# Shaping a nanobody against a DUF6973 domain

A histidine, able both to stack and to hydrogen-bond, sits among leucines and charged residues on a helix of our target, a DUF6973 domain-containing protein from Vaginella massiliensis. The site spans this helix, a second helix and the loop that follows it.

The target sequence: MTLFKIIKNLSFRKTQRLFLAMLSKPLFLIPTVLATVESIIYSELYFDENHSGRGVANAFRHASWTVLIAKNVEYLTTKQKAMDWAEWITNLHEEVFYNTNDFDRLMDLHNNEIGRKFYIEHSKEEKLPKRKLMKKLVEKSQHAIGLETASEISSNIDELVFLKKWYK

The starting binder, a 114-residue nanobody: QVQLQESGGGLVQAGGSLRLSCAASGSLTSSNPAGWYRQAPGKQREFVAISRLGVTVYAGSVKGRFTISRDNAKNTVYLQMNSLEPEDTAVYYCNVNFDSKRYWGQGTQVTVSA

Here is the predicted structure of the unmutated complex.
């Protein structure tokens, strides 16, 4: 009973936090949901072939997700506010919709950060169409680092990462 | 450049406890990956613990005995080490990422006597 009650309370609190987040910036919600769908579509479009492996596709999906949130929200606000929102909502998502593997969470947080760095780097001078931006991210994803353990994640400050044991 | 300074190492008997501290000269937030590594003589540096945004991961050999924590107001990362064993003897290094750069402390010696 006590453990069941704790589990229910944690789920309720996480759901409440997400709901309150959606109320705080309701105009950013639709662009964020759109970006989530778009990241899946671009990942399937560019990585359904056999040339990059499943680990690279997963790393690309997380990075592209963050990039597309920032790009979609930037139509409504400044780049800095869009970047702050992208960081905040993706961090919240990892907290709320957490699966139990802490190594995967560290990997996903890292790849989201690499996505934010990528967007800053490629949005300084010219606003690229989404498709061109995603193709550049595909090129970057080809340099993603396969890791044996989570201890290596923080040492790869400029590259996307994936766990090798699942994505040979 | 950010500097990291470890402290709290020393000699302790098996079964004892120590608390390591790592003071950063940069502004520490929960989004900065922060962790602890150790290196025994003649061995490669090995992972001990890492923390980021409420996620903590421990090496299997220390899980349940060691706890990583932080006080961001003091720009400090901690490692509470309980139930110490002679095999925990090593130089312990703090590691923090700031602005996509990886920083290391100079290390603090922990010696666990039987």
């Amino acid at each position: 009973m006590t453990l069941f009650k704790i589990i229910k309370n944690l789920s309720f609190r996480k759901t409440q936090r997400l709901f309150l987040a959606m109320l705080s910036k309701p105009l950013f919600l639709i662009p964020t949901v759109l970006a989530t769908v778009e990241s899946i579509i671009y990942s399937e479009l560019y990585f359904d072939e056999n040339h990059s492996g499943r680990g690279v596709a997963n790393a690309f999906r997380h990075a592209s997700w963050t990039v597309l949130i920032a790009k979609n929200v930037e139509y409504l606000t400044t780049k800095q506010k869009a970047m702050d929102w992208a960081e905040w909502i993706t961090n919240l998502h990892e907290e709320v919709f957490y699966n139990t593997n802490d190594f995967d969470r560290l990997m996903d947080l890292h790849n989201n950060e690499i996505g934010r760095k990528f967007y800053i780097e490629h949005s300084k001078e010219e606003k690229l169409p989404k498709r061109k931006l995603m193709k550049k991210l595909v090129e970057k994803s080809q340099h993603a680092i396969g890791l044996e353990t989570a201890s290596e994640i923080s040492s790869n400050i400029d590259e996307l990462v994936f766990l090798k044991k699942w994505y040979k | 450049q950010v500097q990291l300074q470890e402290s709290g190492g020393g000699l302790v008997q098996a079964g004892g406890s120590l608390r390591l501290s790592c003071a950063a000269s940069g502004s520490l937030t929960s989004s900065n990956p922060a962790g602890w590594y150790r290196q025994a003589p003649g061995k490669q540096r090995e992972f001990v613990a890492i923390s980021r945004l409420g996620v903590t991961v421990y090496a299997g050999s220390v899980k349940g005995r060691f706890t990583i924590s932080r006080d961001n107001a003091k720009n400090t990362v901690y490692l509470q080490m309980n139930s110490l064993e002679p095999e925990d003897t090593a130089v312990y290094y703090c590691n923090v990422n700031f602005d996509s750069k990886r920083y290391w402390g100079q290390g603090t010696q922990v010696t666990v006597s039987a």

All structures here are computed, and effects on binding are inferred from them rather than measured. Residues are numbered sequentially along each chain, without an antibody scheme. Each variant is compared with the parent sequence, the best design up to that point.

## 1. p.Pro33Thr

The binder's Pro33, in CDR1, just grazes target Ser154. How would affinity compare with threonine here?

It is predicted to be far lower, and the variant has no reliable docked position. Proline restricts the backbone, so it may matter more for loop shape than for contact.

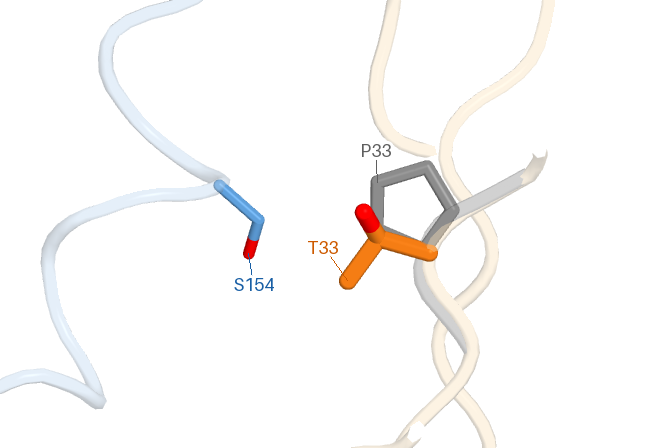
p.Pro33Thr near target Ser154, overlaid on the parent's pose, with the old side chain gray, the new one orange and target residues blue. Here and below, any dashes link polar atoms that lie close in one sampled model; the discussion ignores those that don't recur across predictions.

## 2. p.Arg52Tyr

The binder's Arg52, in CDR2, lies against target Leu109 and forms a salt bridge with Glu113, but is close to the like charge of Arg116. Does tyrosine diminish binding?

No, predicted binding is greatly enhanced. Tyr52 nestles against target Leu106, His110, Ile153 and Ile157 and hydrogen-bonds to His110. Binder Pro33 and Leu53 also reach target Ile157 and His110, respectively. Filling this largely hydrophobic patch and removing the repulsion probably outweigh the lost salt bridge. This variant becomes the parent sequence.

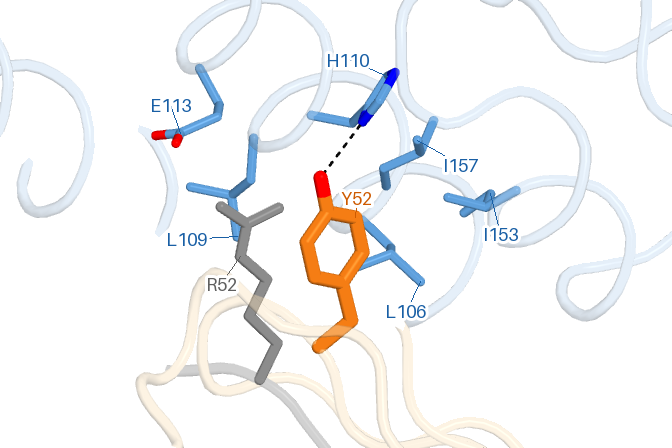
p.Arg52Tyr among target Leu106, Leu109, His110, Glu113, Ile153 and Ile157.

## 3. p.Asn97Lys

The binder's Asn97, in CDR3, rests on target Ser154 and hydrogen-bonds to its backbone. Say we put lysine here: gain, loss or no real change?

The prediction is a large loss, with no trustworthy binding arrangement. A long, charged side chain probably cannot reproduce the short amide's close fit to the backbone.

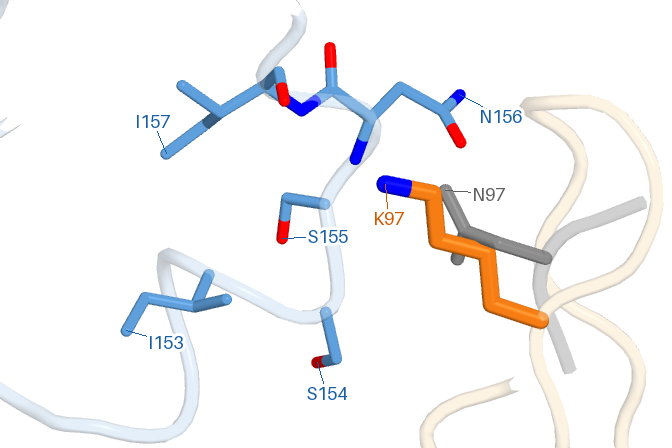
p.Asn97Lys beside target residues Ile153 to Ile157.

## 4. p.Ser30Asn + p.Asn95Leu

The binder's Ser30, in CDR1, has no lasting contact with the target, while Asn95, at the base of CDR3, brushes target Ser154. Does the double variant gain or lose affinity?

It gains predicted affinity. Asn30 still has no partner and Leu95 still only brushes Ser154, while binder Tyr37 loses its packing against target Ser151. The contacts do not explain the gain, and neither substitution can be credited alone. Both join the parent sequence.

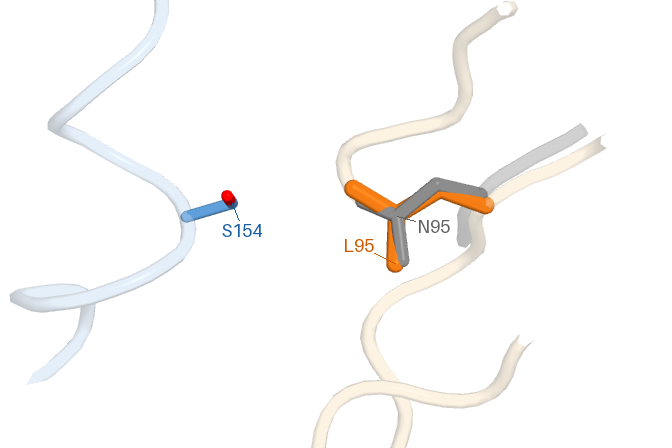
p.Asn95Leu near target Ser154.

## 5. p.Pro33Gly + p.Thr56Val

Binder Pro33 now leans on target Ile157, and Thr56, in CDR2, makes no consistent contact. Is this pair beneficial, detrimental or neutral?

It is predicted to be strongly detrimental, leaving the complex poorly defined. Glycine removes both the ring and its rigidity, which fits the threonine result at position 33, but Val56 may contribute too.

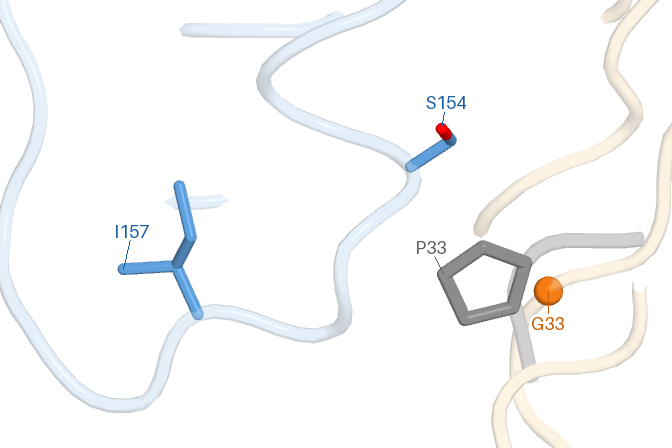
p.Pro33Gly near target Ser154 and Ile157.

## 6. p.Gly54Asp + p.Ser100Met

The binder's Gly54, in CDR2, has no regular partner, whereas Ser100, in CDR3, hydrogen-bonds to target Asp158. Would this variant outcompete the parent sequence?

No, it is expected to lose badly, and no convincing pose emerges. Methionine lacks the hydroxyl that suits Asp158, and aspartate could strain a turn that needs glycine. Either or both could be responsible.

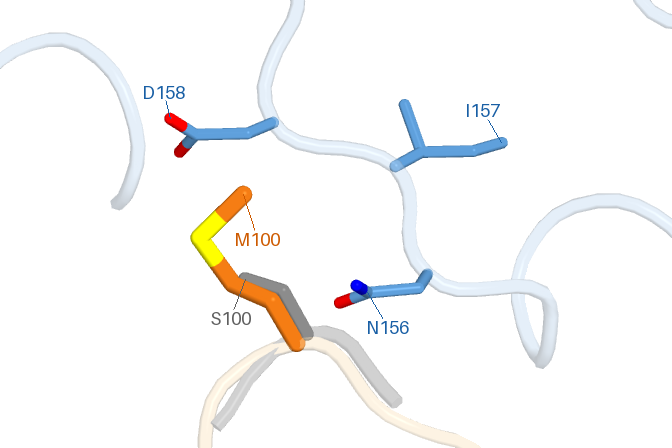
p.Ser100Met beside target Asn156, Ile157 and Asp158.

## 7. p.Tyr52Ser

Binder Tyr52 touches target Leu106, Ile153 and Ile157 and both contacts and hydrogen-bonds to His110. Imagine serine in its place: how would affinity compare?

Computed affinity is much lower, and the docking becomes uncertain. Serine keeps a hydroxyl but is probably too short to reach His110 or cover the surrounding hydrophobic residues.

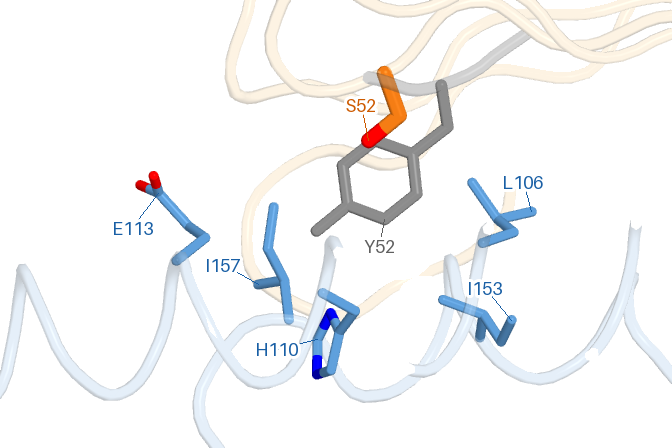
p.Tyr52Ser facing target Leu106, His110, Glu113, Ile153 and Ile157.

## 8. p.Tyr52Phe + p.Thr56Arg

Binder Tyr52 offers its ring to the hydrophobic patch and a hydrogen bond to target His110, while Thr56 has no steady partner. Is binding diminished with phenylalanine and arginine?

Yes, predicted binding falls sharply, with no dependable pose. Phenylalanine keeps the ring without the hydroxyl, suggesting that the hydrogen bond matters. However, the bulky, charged Arg56 arrives with it, so this variant cannot prove the point.

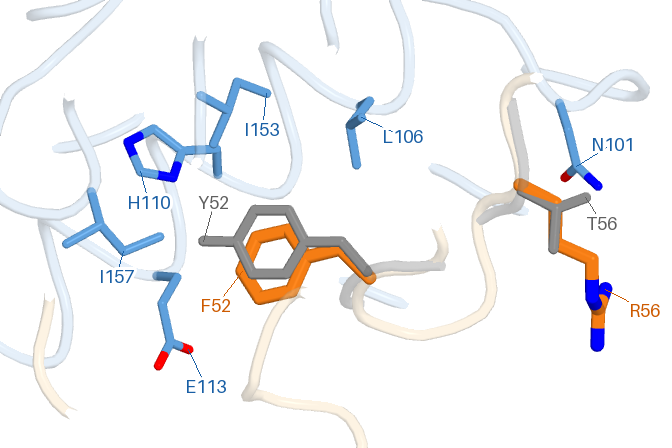
p.Tyr52Phe + p.Thr56Arg overlaid on the parent's pose, with target Asn101, Leu106, His110, Glu113, Ile153 and Ile157.

## 9. p.Val55Thr

The binder's Val55, in CDR2, sits against target Arg105 and Leu106. If we make it threonine, do we see gain, loss or no real change?

No real change is predicted. Thr55 keeps Leu106 but lets go of Arg105, and binder Tyr37 regains packing and a backbone hydrogen bond with target Ser151. Threonine is shaped much like valine, and its polarity seems tolerated. The parent sequence keeps valine.

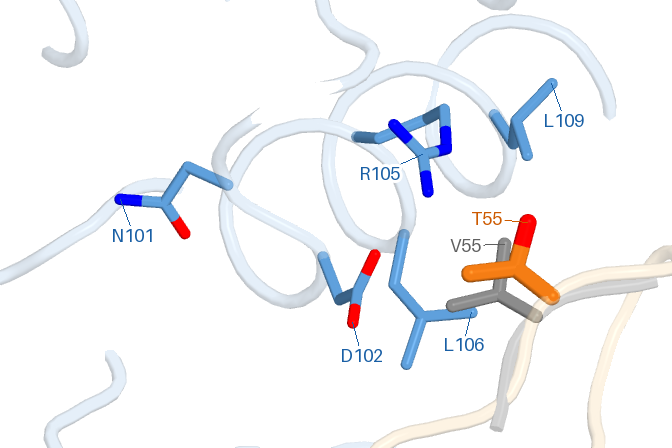
p.Val55Thr beside target Asn101, Asp102, Arg105, Leu106 and Leu109.

## 10. p.Val55Ala

Binder Val55 again starts in contact with target Arg105 and Leu106. Does alanine gain or lose affinity?

It gains affinity in the prediction. Ala55 touches only Leu106, but new contacts form between binder Pro33 and target Ser154, binder Tyr37 and target Ser151, and binder Val57 and target Leu106. A side chain smaller than valine or threonine may let the surfaces settle together. Ala55 is carried forward.

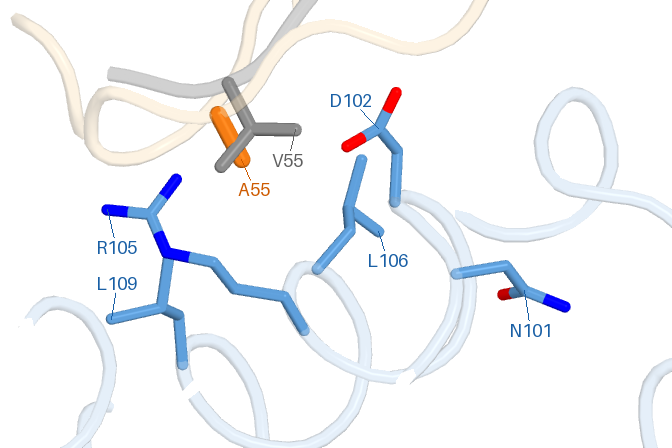
p.Val55Ala beside target Asn101, Asp102, Arg105, Leu106 and Leu109.

## 11. p.Arg102Leu

The binder's Arg102, in CDR3, lies along target Ser154 and Ser155 and hydrogen-bonds to both. Is leucine beneficial, detrimental or neutral?

It is neutral as modelled. Leu102 retains contact with Ser154 without the hydrogen bonds, and binder Tyr52 slips off target Ile157. Those bonds may add little because water can replace them. Arginine stays in the parent sequence.

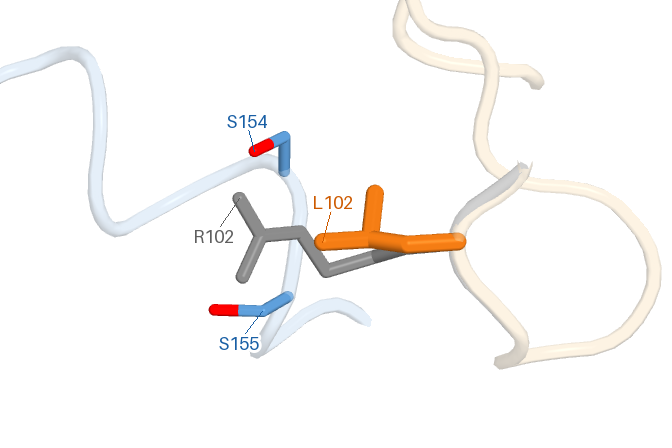
p.Arg102Leu next to target Ser154 and Ser155.

## 12. p.Phe98Ile

The binder's Phe98, in CDR3, does not consistently meet the target. Would the isoleucine variant outcompete the parent sequence?

Plausibly not, as they are predicted to be evenly matched. Ile98 also stays clear, which likely explains the tolerance. Binder Tyr37 gains a hydrogen bond to the target's Ser151 backbone, while binder Arg102 loses its bond to Ser155. Phenylalanine is retained.

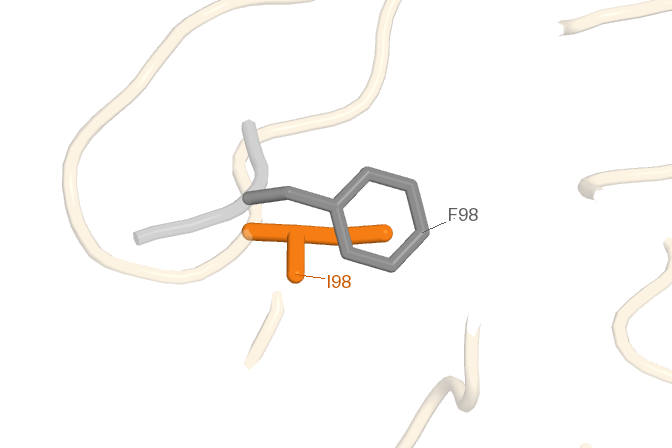
p.Phe98Ile, with no target residue close enough to be drawn.

## 13. p.Thr56Ser

Binder Thr56 now makes glancing contact with target Asp102. How would a version with serine compare?

Its predicted affinity is roughly unchanged. Ser56 skims Asp102 in the same way, although the salt bridge from binder Lys63 to that aspartate disappears. Neither the methyl group nor this bridge appears essential. The parent sequence is unchanged.

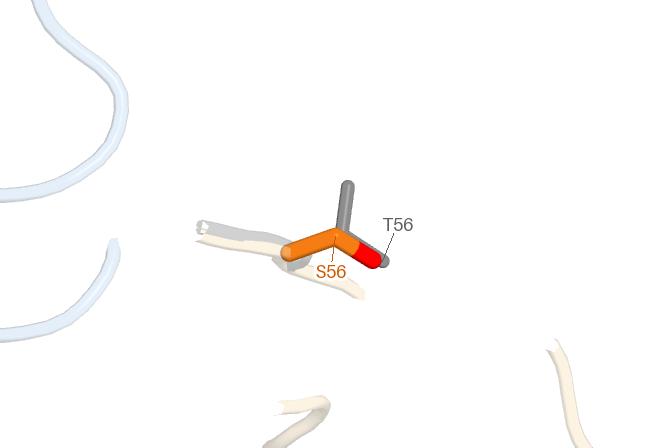
p.Thr56Ser, with no target residue near enough to show.

## 14. p.Pro33Gln

Binder Pro33 now fits against target Ser154 and Ile157. Is binding diminished with glutamine?

Yes, it is predicted to be greatly diminished. Gln33 only skims target His110, Ile153, Ser154 and Asn156. Binder Tyr37 and the Ser100 backbone find new hydrogen bonds, to target Ser154 and Asn156 respectively, but binder Ser31 loses its bond to target Glu113 and Tyr52 leaves target Ile157. As with threonine and glycine, the site seems to miss proline's compact, rigid ring.

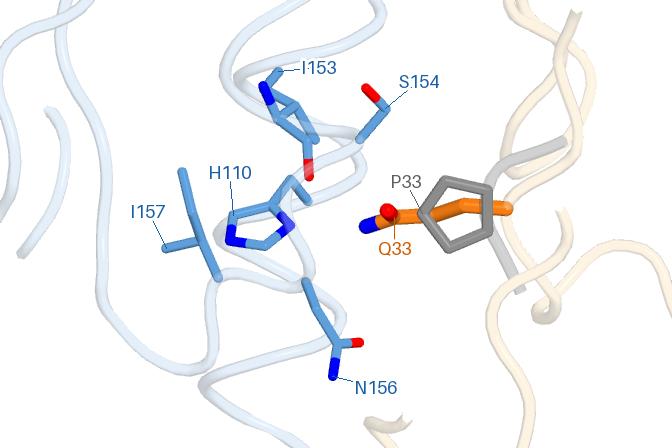
p.Pro33Gln among target His110, Ile153, Ser154, Asn156 and Ile157.

## 15. p.Tyr52Arg

Binder Tyr52 spans target Leu106, His110, Ile153 and Ile157. Say we restore the original arginine: gain, loss or no real change?

A large loss is computed, and the binder has no credible placement. The substitutions adopted since do not compensate for the missing tyrosine. A positive charge probably suits this hydrophobic patch poorly, especially near target Arg116.

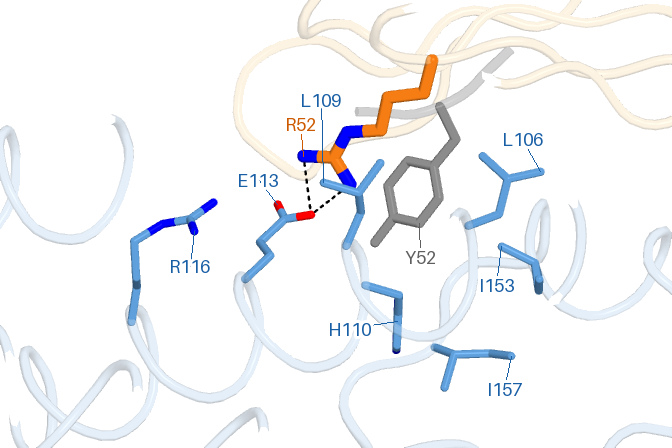
p.Tyr52Arg with target Leu106, Leu109, His110, Glu113, Arg116, Ile153 and Ile157.

## 16. p.Leu95Tyr

Binder Leu95 lightly touches target Ser154. Does tyrosine gain or lose affinity?

It loses predicted affinity. Tyr95 touches Ser154 just as lightly, but binder Asn97 shifts its packing from target Ile157 to Ser154. Binder Arg102 loses its packing against Ser154 and its hydrogen bond to Ser155. The larger ring may nudge CDR3 out of place, and leucine stays.

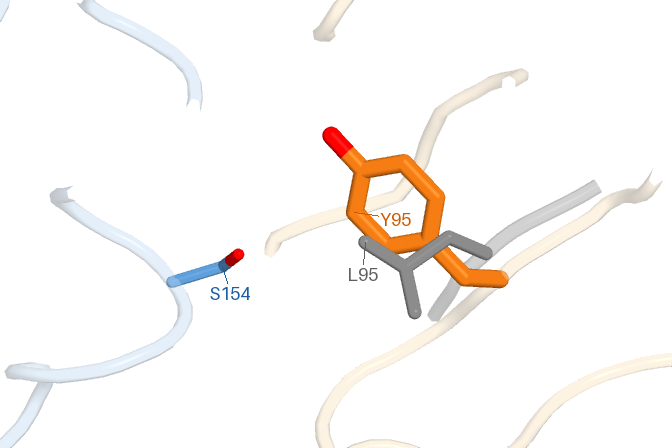
p.Leu95Tyr near target Ser154.

## 17. p.Asn97Leu + p.Arg102Leu

Binder Asn97 hydrogen-bonds to the target's Ser154 backbone and touches Ile157, while binder Arg102 bonds to Ser154 and Ser155. Are leucines at both positions beneficial, detrimental or neutral?

They are predicted to be highly detrimental, and no well-defined complex forms. Since p.Arg102Leu alone is neutral in this parent sequence, suspicion falls on Leu97, though the substitutions may compound each other. Leucine is near asparagine in size but cannot make its hydrogen bond, and the lysine result also points to a need for the short amide.

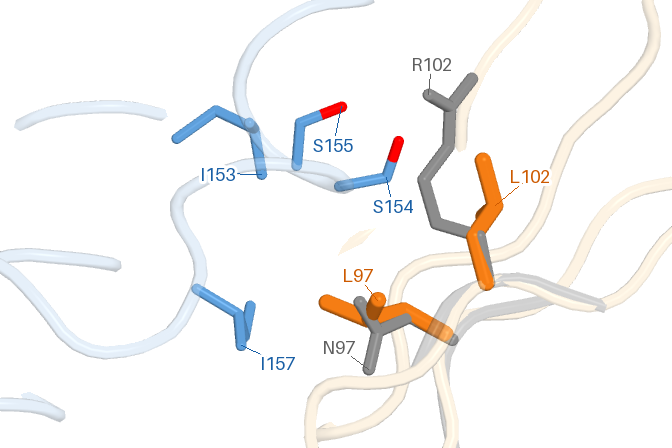
p.Asn97Leu + p.Arg102Leu overlaid on the parent's pose, with target Ile153, Ser154, Ser155 and Ile157.

## What this target wants

The best design overall is variant 10, carrying p.Ser30Asn + p.Arg52Tyr + p.Val55Ala + p.Asn95Leu. It has a confidently modelled interface and is predicted to bind far better than the starting nanobody.

Its sequence: QVQLQESGGGLVQAGGSLRLSCAASGSLTNSNPAGWYRQAPGKQREFVAISYLGATVYAGSVKGRFTISRDNAKNTVYLQMNSLEPEDTAVYYCLVNFDSKRYWGQGTQVTVSA

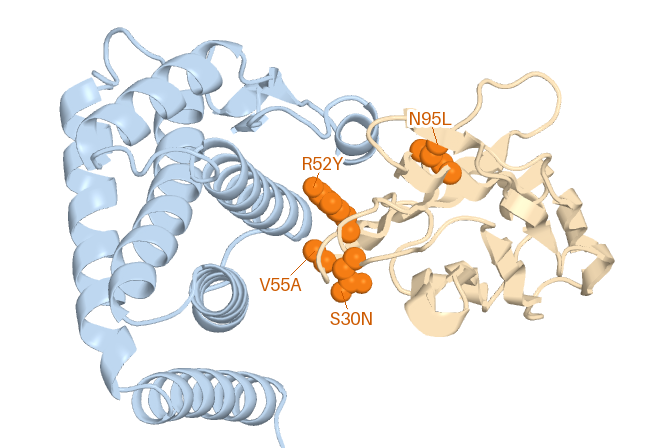
The final complex, with the target pale blue, the binder pale orange and side chains that differ from the start as orange spheres.

The predictions favor tyrosine at binder position 52, covering target Leu106, Ile153 and Ile157 and hydrogen-bonding to His110. They also favor a rigid proline at 33, against target Ser154 and Ile157, and asparagine at 97, bonded to the Ser154 backbone. Every tested variant that replaces one of these residues fares far worse.

Around this core, they favor a small alanine at binder position 55 and leucine over tyrosine at 95. Asn30 and Leu95 are supported as a pair, while Gly54 and Ser100 are worth keeping because changing them together is costly. Binder Tyr37, Phe47, Leu53 and Val57 supply further packing but are never varied. Position 56 tolerates serine, 98 isoleucine and 102 leucine, each without predicted gain.

The predictions argue against a charged or tiny side chain at binder position 52, giving up the proline at 33, and a long charged or nonpolar side chain at 97. On this target, a close hydrophobic fit with well-placed hydrogen bonds appears to count for more than salt bridges.